The target is a cytochrome c from Gammaproteobacteria, one of a family of heme proteins best known for carrying electrons.

Target sequence: MSDKALILMLFTLISTATPNSYAAPHSLPDSLGLQVYQQNCSVCHGQNAEGAENWKIQNGYGELPAPPHNEEGHTWRHSDNMLQRMIKQGWRDPFNKTKRLTMPAFENALNPKEIDAVIAYMKTFWSPVQVDYQKKENLRR

The binder is a nanobody, which starts from this sequence: QLQLVESGGGLVQAGGSMRLSCAASRNIENFLMGWHRQAPGKQRELVAKIDVDVTNYADSVKGRFTISRDNTKNTVYLQMNSLKVEDTAVYYCAAFDLADWEAYWGQGTQVTVSS

The two are predicted to dock like this:
């Protein structure tokens, strides 16, 4: 009786909402998109897609640091095709003094399903208005 | 598909100021907008860019030039202050459409800075 009563009290405590439950909409268990993001993207774009510190300010190499992929950045403004192209081919900031890709190319490291999954994962950071905007961008092609 | 028309160039004394405008034929909100310049016998160079609200500049113009835009008028501006003879060039407005991977160019406007 006591062990079952302890289990019931533990379930009751687990079932009560706590403020810390707001901390992890992006701690989704074991999705392909989450795994791709953590392994390939988070080192530059942040564990919660918050971007590099001072991402709007050119660094010593002349480039902008990695931007947010959450609602604070500009990623949600772009169609799926544009995001796929950016991930596959990378990007060089035109002011970068070293002339290297400042966003690396992933076409040889990620397959199309992985690229689509990470884009879907990034969308989980966006507000409903931003998701709707992005859906409209997908229709403009 | 997208037309860009620059205006506001001309002759100005060194140390003076000038404002260039670039009128676009349609909404430019999601374009990477930039100002390029080409001096005689030189290659074209990017001097300023704006992506939504984020601006960047070439080292040679930082602190003197300001890029801005007004999306309600589909217009991009380049405010040029403390002009130098070395700023003499044809200035081109450019738009890069990341969706189509296409660049669009204006015809250019001459800026001449006299000593």
């Amino acid at each position: 009786m006591s062990d079952k009563a302890l289990i019931l009290m533990l379930f009751t405590l687990i079932s009560t909402a706590t403020p810390n439950s707001y901390a992890a909409p992006h701690s989704l268990p074991d999705s392909l998109g989450l795994q791709v993001y953590q392994q390939n993207c988070s080192v530059c774009h942040g564990q919660n897609a918050e971007g590099a510190e001072n991402w709007k300010i050119q660094n010593g190499y002349g480039e902008l640091p990695a931007p947010p992929h959450n609602e604070e950045g500009h990623t949600w403004r772009h169609s799926d095709n544009m995001l796929q192209r950016m991930i596959k081919q990378g990007w060089r900031d035109p002011f970068n003094k070293t002339k290297r890709l400042t966003m690396p190319a992933f076409e040889n490291a990620l397959n199309p399903k992985e690229i689509d999954a990470v884009i879907a994962y990034m969308k989980t950071f966006w507000s409903p208005v931003q998701v709707d905007y992005q859906k409209k961008e997908n229709l403009r092609r | 598909q997208l037309q860009l028309v620059e205006s506001g160039g001309g002759l100005v004394q060194a140390g003076g100021s000038m404002r260039l405008s670039c009128a676009a034929s349609r909404n430019i909100e999601n374009f990477l907008m930039g100002w390029h310049r080409q001096a005689p016998g030189k290659q074209r160079e990017l001097v300023a860019k704006i992506d939504v609200d984020v601006t960047n500049y070439a080292d040679s113009v930082k602190g003197r030039f300001t890029i801005s835009r007004d999306n309600t008028k589909n217009t991009v501006y380049l405010q040029m202050n403390s002009l130098k003879v070395e700023d003499t060039a044809v200035y081109y407005c450019a738009a890069f459409d990341l969706a189509d991977w296409e660049a669009y160019w204006g015809q250019g406007t001459q800026v001449t800075v006299s000593s």

The site combines helices and loops of the target. The helices supply His74, Arg77, Met82, Arg85, Tyr133 and Glu137, while the loops supply Trp55, Lys56, Gln58, Leu64 and a stretch containing Trp91, Pro94 and Phe95. Residues are numbered sequentially along each chain, without an antibody numbering scheme.

Each candidate makes one replacement in the working design, the best nanobody so far, and is compared with it. All structures and effects described here are computed predictions, untested in the laboratory.

## Candidate 1: Trp101Glu

Trp101, in the binder's CDR3, lies against the target's Arg85 and Trp91. Replacing it with glutamate has a positive predicted effect.

Glu101 keeps touching Arg85 and adds a salt bridge to it, which probably suits this positively charged spot better than an aromatic ring does. Other contacts rearrange: the binder's Leu32, for example, gains the target's Pro94 and Phe95, while its Leu46 loses Pro94. Glu101 enters the working design.

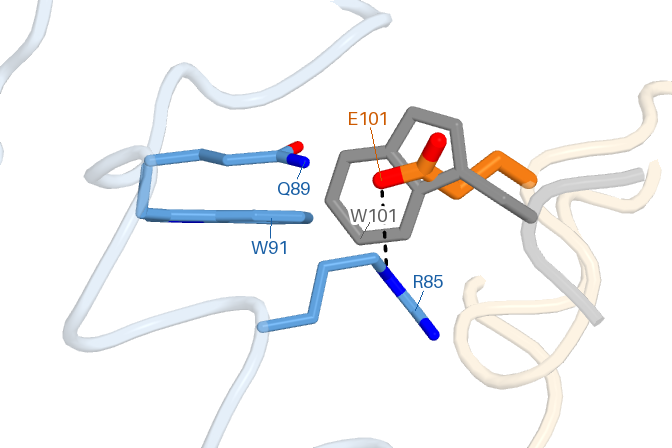
Trp101Glu with the target's Arg85, Gln89 and Trp91, showing the old side chain in gray, the new one in orange and target residues in blue. In every panel, a dashed line is a polar contact in that particular model; a bond that most other predictions lack is treated as absent in the text.

## Candidate 2: Leu32Phe

Phenylalanine replaces Leu32 of CDR1, which now rests on the target's Pro94 and Phe95. The predicted effect is strongly negative.

Phe32 finds no lasting partner, and the binder's Phe96 loses Pro94, although some contacts form elsewhere. The rigid ring probably fits poorly where leucine sat, so Leu32 stays.

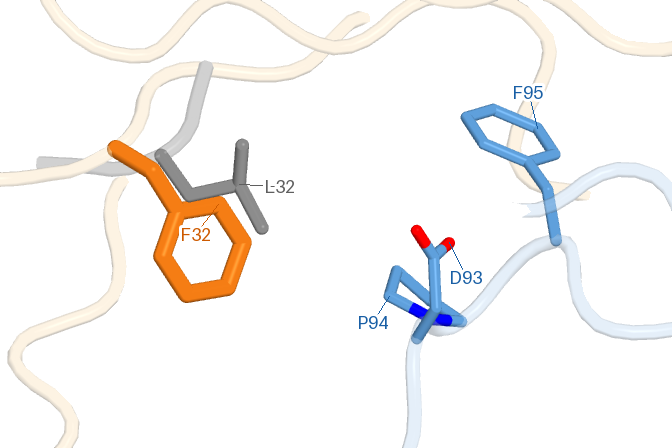
Leu32Phe beside the target's Asp93, Pro94 and Phe95.

## Candidate 3: Asn56Thr

In CDR2, Asn56 touches the target's Gln58 and Leu64. With threonine in its place, the predicted effect is positive.

Thr56 touches the same residues, so the contacts do not explain the gain. Its methyl group may be a better neighbor for the nonpolar Leu64 than an amide is. Thr56 is carried forward.

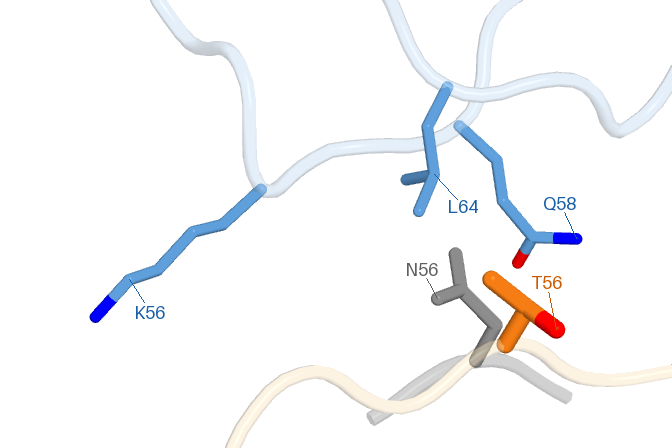
Asn56Thr with the target's Lys56, Gln58 and Leu64.

## Candidate 4: Asn30Asp

Asn30 in CDR1 hydrogen bonds to the target's Arg77 and Tyr133. Changing it to aspartate gives a negative predicted effect.

Asp30 forms a salt bridge with Arg77 and keeps the bond to Tyr133, but its charge sits close to the target's Glu137. That repulsion plausibly outweighs the new attraction, and Asn30 is retained.

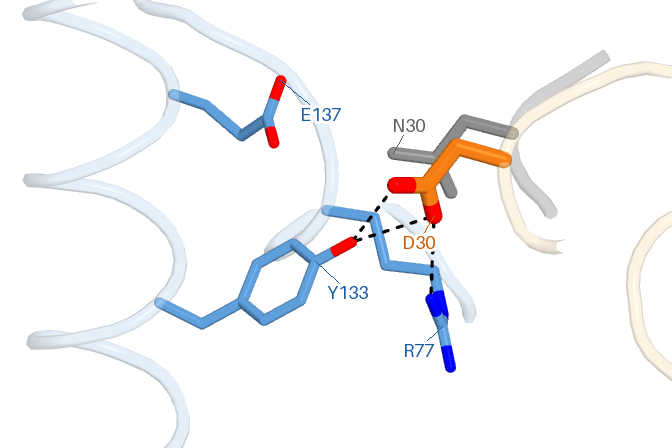
Asn30Asp among the target's Arg77, Tyr133 and Glu137.

## Candidate 5: Phe96Leu

Leucine takes the place of Phe96, a CDR3 residue that sits against the target's Pro94 and Phe95. Here the predicted effect is negative.

Leu96 makes no stable contact, the nanobody shifts, and its Leu32 also comes away from both residues. The aromatic ring seems to help seat the binder on this loop. The working design keeps Phe96.

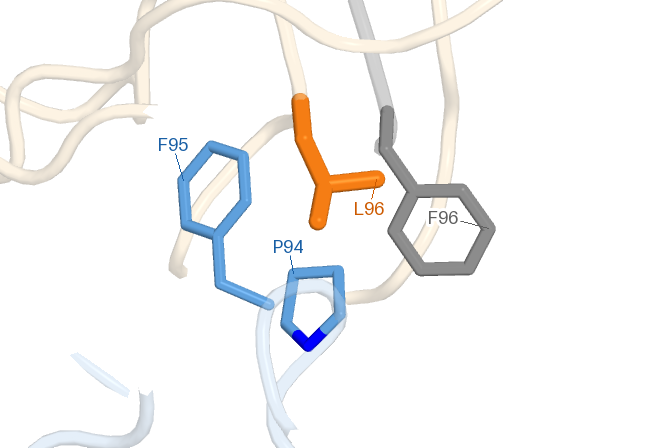
Phe96Leu next to the target's Pro94 and Phe95.

## Candidate 6: Asp100Gln

Asp100 of CDR3, which only grazes the target's Arg141, becomes glutamine. The predicted effect is essentially neutral.

Gln100 has no persistent contact with the target, and the lost charge apparently contributed little. With nothing gained, Asp100 remains.

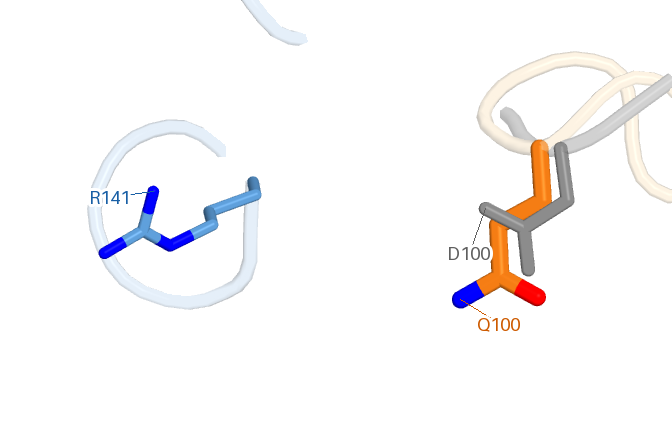
Asp100Gln and the target's Arg141.

## Candidate 7: Ala99Phe

Ala99 in CDR3 uses its backbone to hydrogen bond with the target's Arg85. For a phenylalanine at this position, the predicted effect is negative.

Phe99 preserves that bond and also reaches the target's Arg141, so the contacts leave the decline unexplained. An added contact need not make a better design. Ala99 stays.

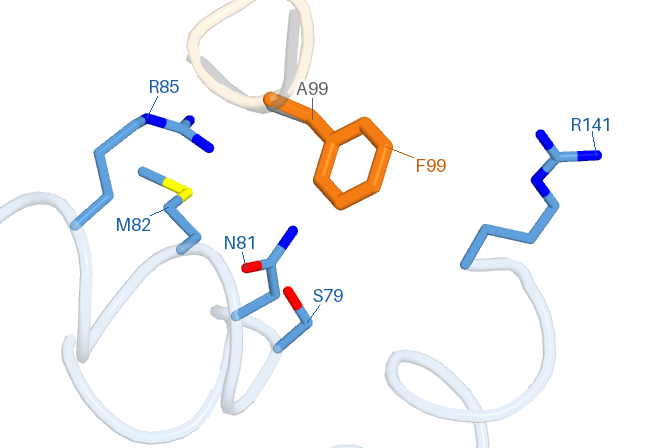
Ala99Phe with the target's Met82, Arg85 and Arg141 among the residues drawn.

## Candidate 8: Asp53Glu

Asp53 of CDR2 forms a salt bridge with the target's Lys56 and a hydrogen bond with its His74. Lengthening it to glutamate has a negligible predicted effect.

Glu53 makes the same interactions, suggesting that the position tolerates extra length when the carboxylate is preserved. The working design is unchanged.

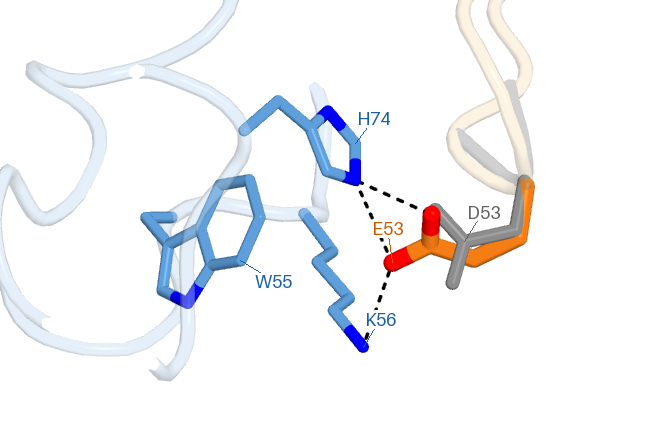
Asp53Glu near the target's Trp55, Lys56 and His74.

## Candidate 9: Val54Trp

Tryptophan replaces Val54, a CDR2 residue nestled among the target's Trp55, Lys56 and Leu64. The predicted effect comes out negative.

Trp54 touches the target's Trp55, Pro67, Gly73 and His74, and hydrogen bonds to the histidine. However, it leaves Lys56 and Leu64, and the binder's Asp53 loses its salt bridge to Lys56. The large ring probably disrupts more than it adds, so Val54 is kept.

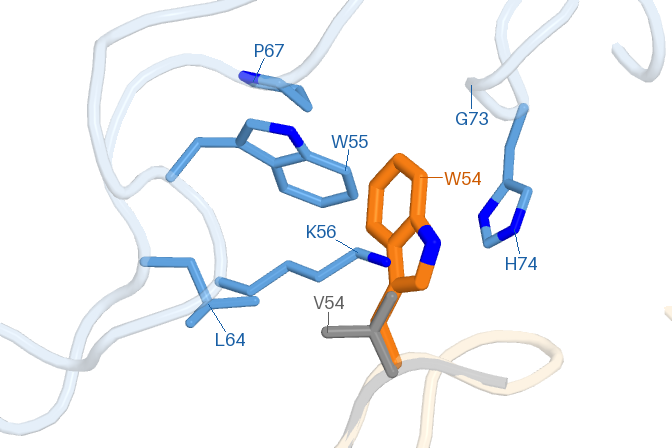
Val54Trp with the target's Trp55, Lys56, Leu64, Pro67, Gly73 and His74.

## Candidate 10: Ala103Leu

Ala103 in CDR3 has no consistent contact with the target. When it becomes leucine, the predicted effect is positive.

Leu103 reaches the target's Phe95, and the binder's Phe96 gains contact with the target's Trp91. The longer side chain likely extends the hydrophobic cluster across a gap that alanine cannot span. Leu103 joins the working design.

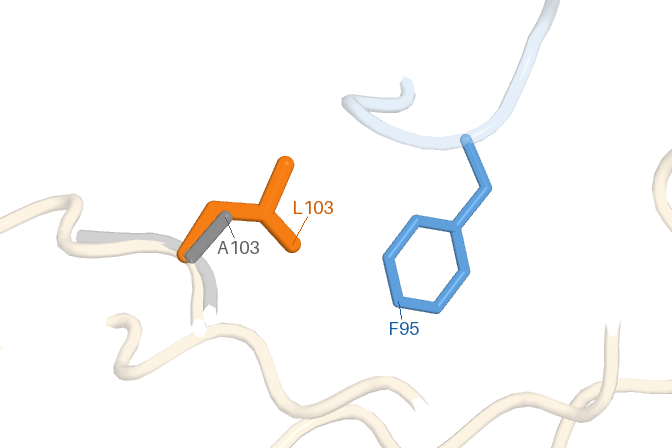
Ala103Leu and the target's Phe95.

## Candidate 11: Asn30Phe

Phenylalanine is tried in place of CDR1's Asn30, which hydrogen bonds to the target's Tyr133 and to both the backbone and side chain of Arg77. The predicted effect is large and negative.

Phe30 leans on the target's Tyr133 and Glu137 but cannot make those bonds. Nonpolar bulk appears to be a poor substitute for them, and Asn30 stays.

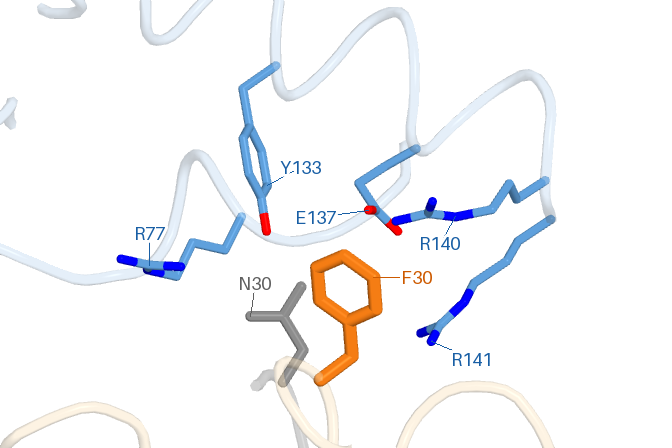
Asn30Phe amid the target's Arg77, Tyr133, Glu137, Arg140 and Arg141.

## Candidate 12: Val52Gly

Val52 of CDR2 fits against the target's His74 and Arg77. Reducing it to glycine has a strongly negative predicted effect.

Gly52 only brushes Arg77, and the binder's Asp53 loses its hydrogen bond to His74. Lost packing and a more flexible backbone could both contribute. Val52 is retained.

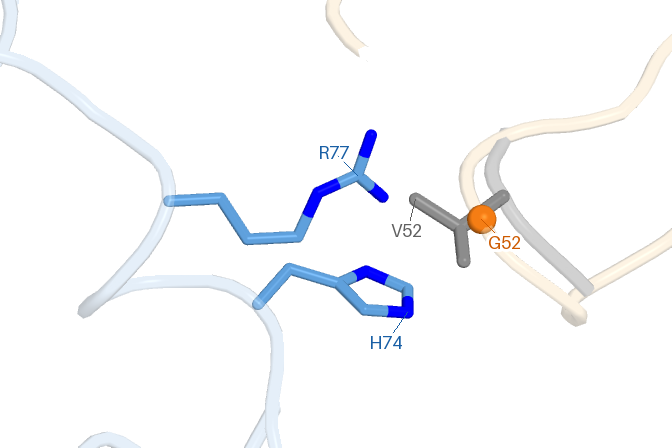
Val52Gly beside the target's His74 and Arg77.

## Candidate 13: Thr56Asp

Aspartate replaces Thr56, the CDR2 residue lying against the target's Gln58 and Leu64. The predicted effect is sharply negative.

The nanobody can no longer be placed reliably on the target, so no new contacts can be described. A charge beside Leu64 may be costly, since uncharged asparagine and threonine both fare better, but this is conjecture. Thr56 remains.

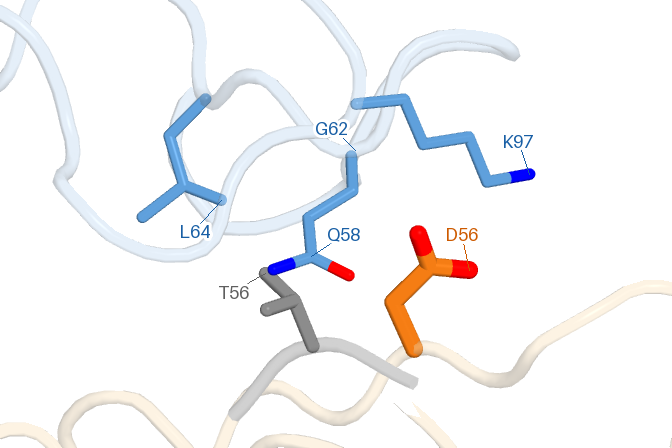
Thr56Asp with the target's Gln58, Gly62, Leu64 and Lys97.

## Candidate 14: Gly34Leu

Gly34 in CDR1 makes only glancing contact with the target's Phe95. Putting leucine there produces a negative predicted effect.

Leu34 gains no steady partner and the binder moves, losing the salt bridge from its Glu29 to the target's Arg77 and the bond from its Asn30 to that arginine's backbone. There is probably too little room for leucine, so Gly34 is kept.

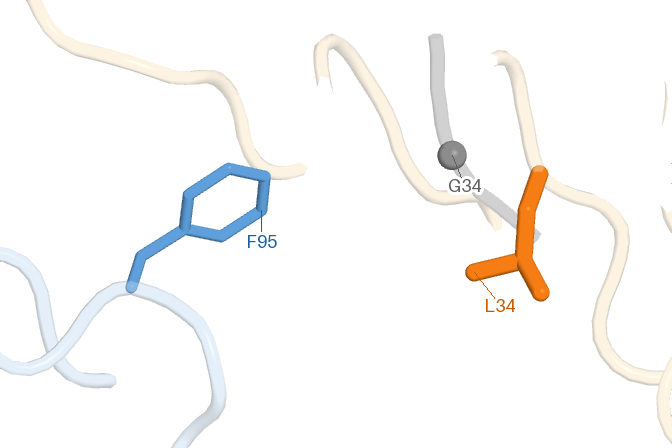
Gly34Leu near the target's Phe95.

## Candidate 15: Asn30Asp with Leu103

Aspartate again replaces Asn30, now in a working design that carries Leu103. The asparagine bonds to the target's Tyr133 and Arg77, including the arginine's backbone. As before, the predicted effect is negative.

Asp30 trades these hydrogen bonds for a salt bridge with Arg77 and again lies near the target's Glu137, supporting the idea that a negative charge is unwelcome here. Asn30 stays.

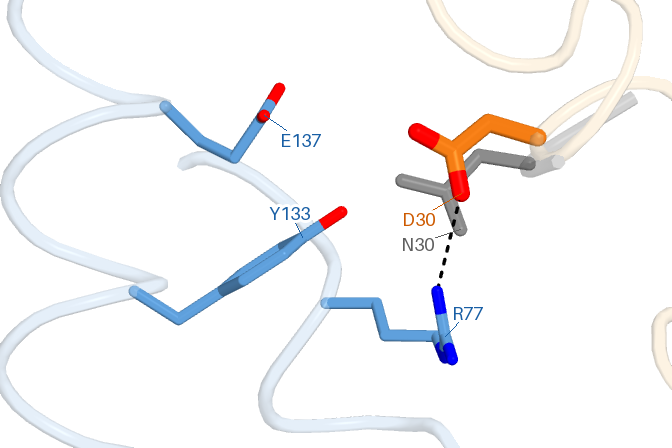
Asn30Asp with the target's Arg77, Tyr133 and Glu137.

## Candidate 16: Asn30Thr

The same Asn30, hydrogen bonded to the target's Arg77 and Tyr133, is changed to threonine. This replacement has a negative predicted effect.

Thr30 scarcely reaches Tyr133, and the bonds disappear. Being polar and uncharged seems insufficient without the reach and geometry of the amide, so the asparagine is retained.

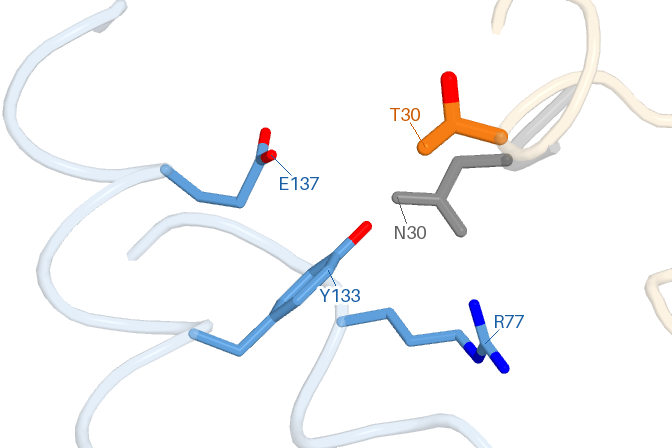
Asn30Thr alongside the target's Arg77, Tyr133 and Glu137.

## Candidate 17: Asp53Thr

Threonine replaces Asp53, the CDR2 partner of the target's Lys56 and His74. The predicted effect is negative.

Thr53 makes only faint contact with His74, with neither the salt bridge nor the hydrogen bond. Because glutamate is tolerated here, the carboxylate is probably what matters. Asp53 remains.

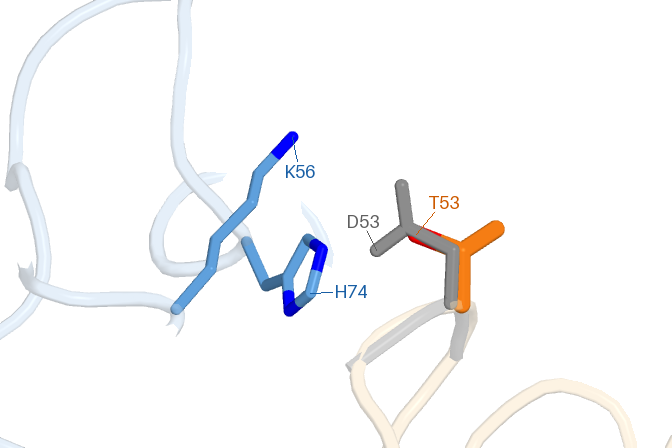
Asp53Thr by the target's Lys56 and His74.

## What the predictions favor

The best design overall is candidate 10, which combines Trp101Glu, Asn56Thr and Ala103Leu. Relative to the start, their joint predicted effect is strongly positive, and the interface is modelled with confidence.

Final sequence: QLQLVESGGGLVQAGGSMRLSCAASRNIENFLMGWHRQAPGKQRELVAKIDVDVTTYADSVKGRFTISRDNTKNTVYLQMNSLKVEDTAVYYCAAFDLADEELYWGQGTQVTVSS

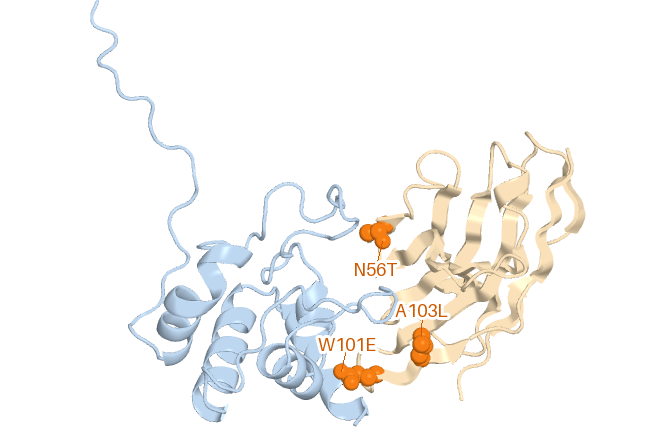
The final complex, with the target in pale blue, the binder in pale orange and the side chains that differ from the start as orange spheres.

The predictions favor a well-fitted hydrophobic surface over the target's Trp91, Pro94 and Phe95. The binder provides it with leucine at 32 and 103 and an aromatic ring at 96, supported by His36, Leu46, Ala94 and Leu98. In CDR2, compact side chains are preferred: Val52 against the target's His74 and Arg77, and Val54 and Thr56 around its Leu64.

Around this packing, the modelled interface pairs acidic binder residues with basic target residues: Glu101 with Arg85, aspartate or glutamate at 53 with Lys56, and Glu29 with Arg77. Binder position 30, close to both the target's Arg77 and its Glu137, does best with the neutral amide of asparagine among the residues tried.

The predictions argue against extra bulk at binder positions 32, 34, 54 and 99, against smaller side chains at 52 and 96, and against a negative charge at 30 or 56. They also disfavor giving up the amide at 30 or the carboxylate at 53. A new contact is most promising when it leaves the neighboring interactions intact.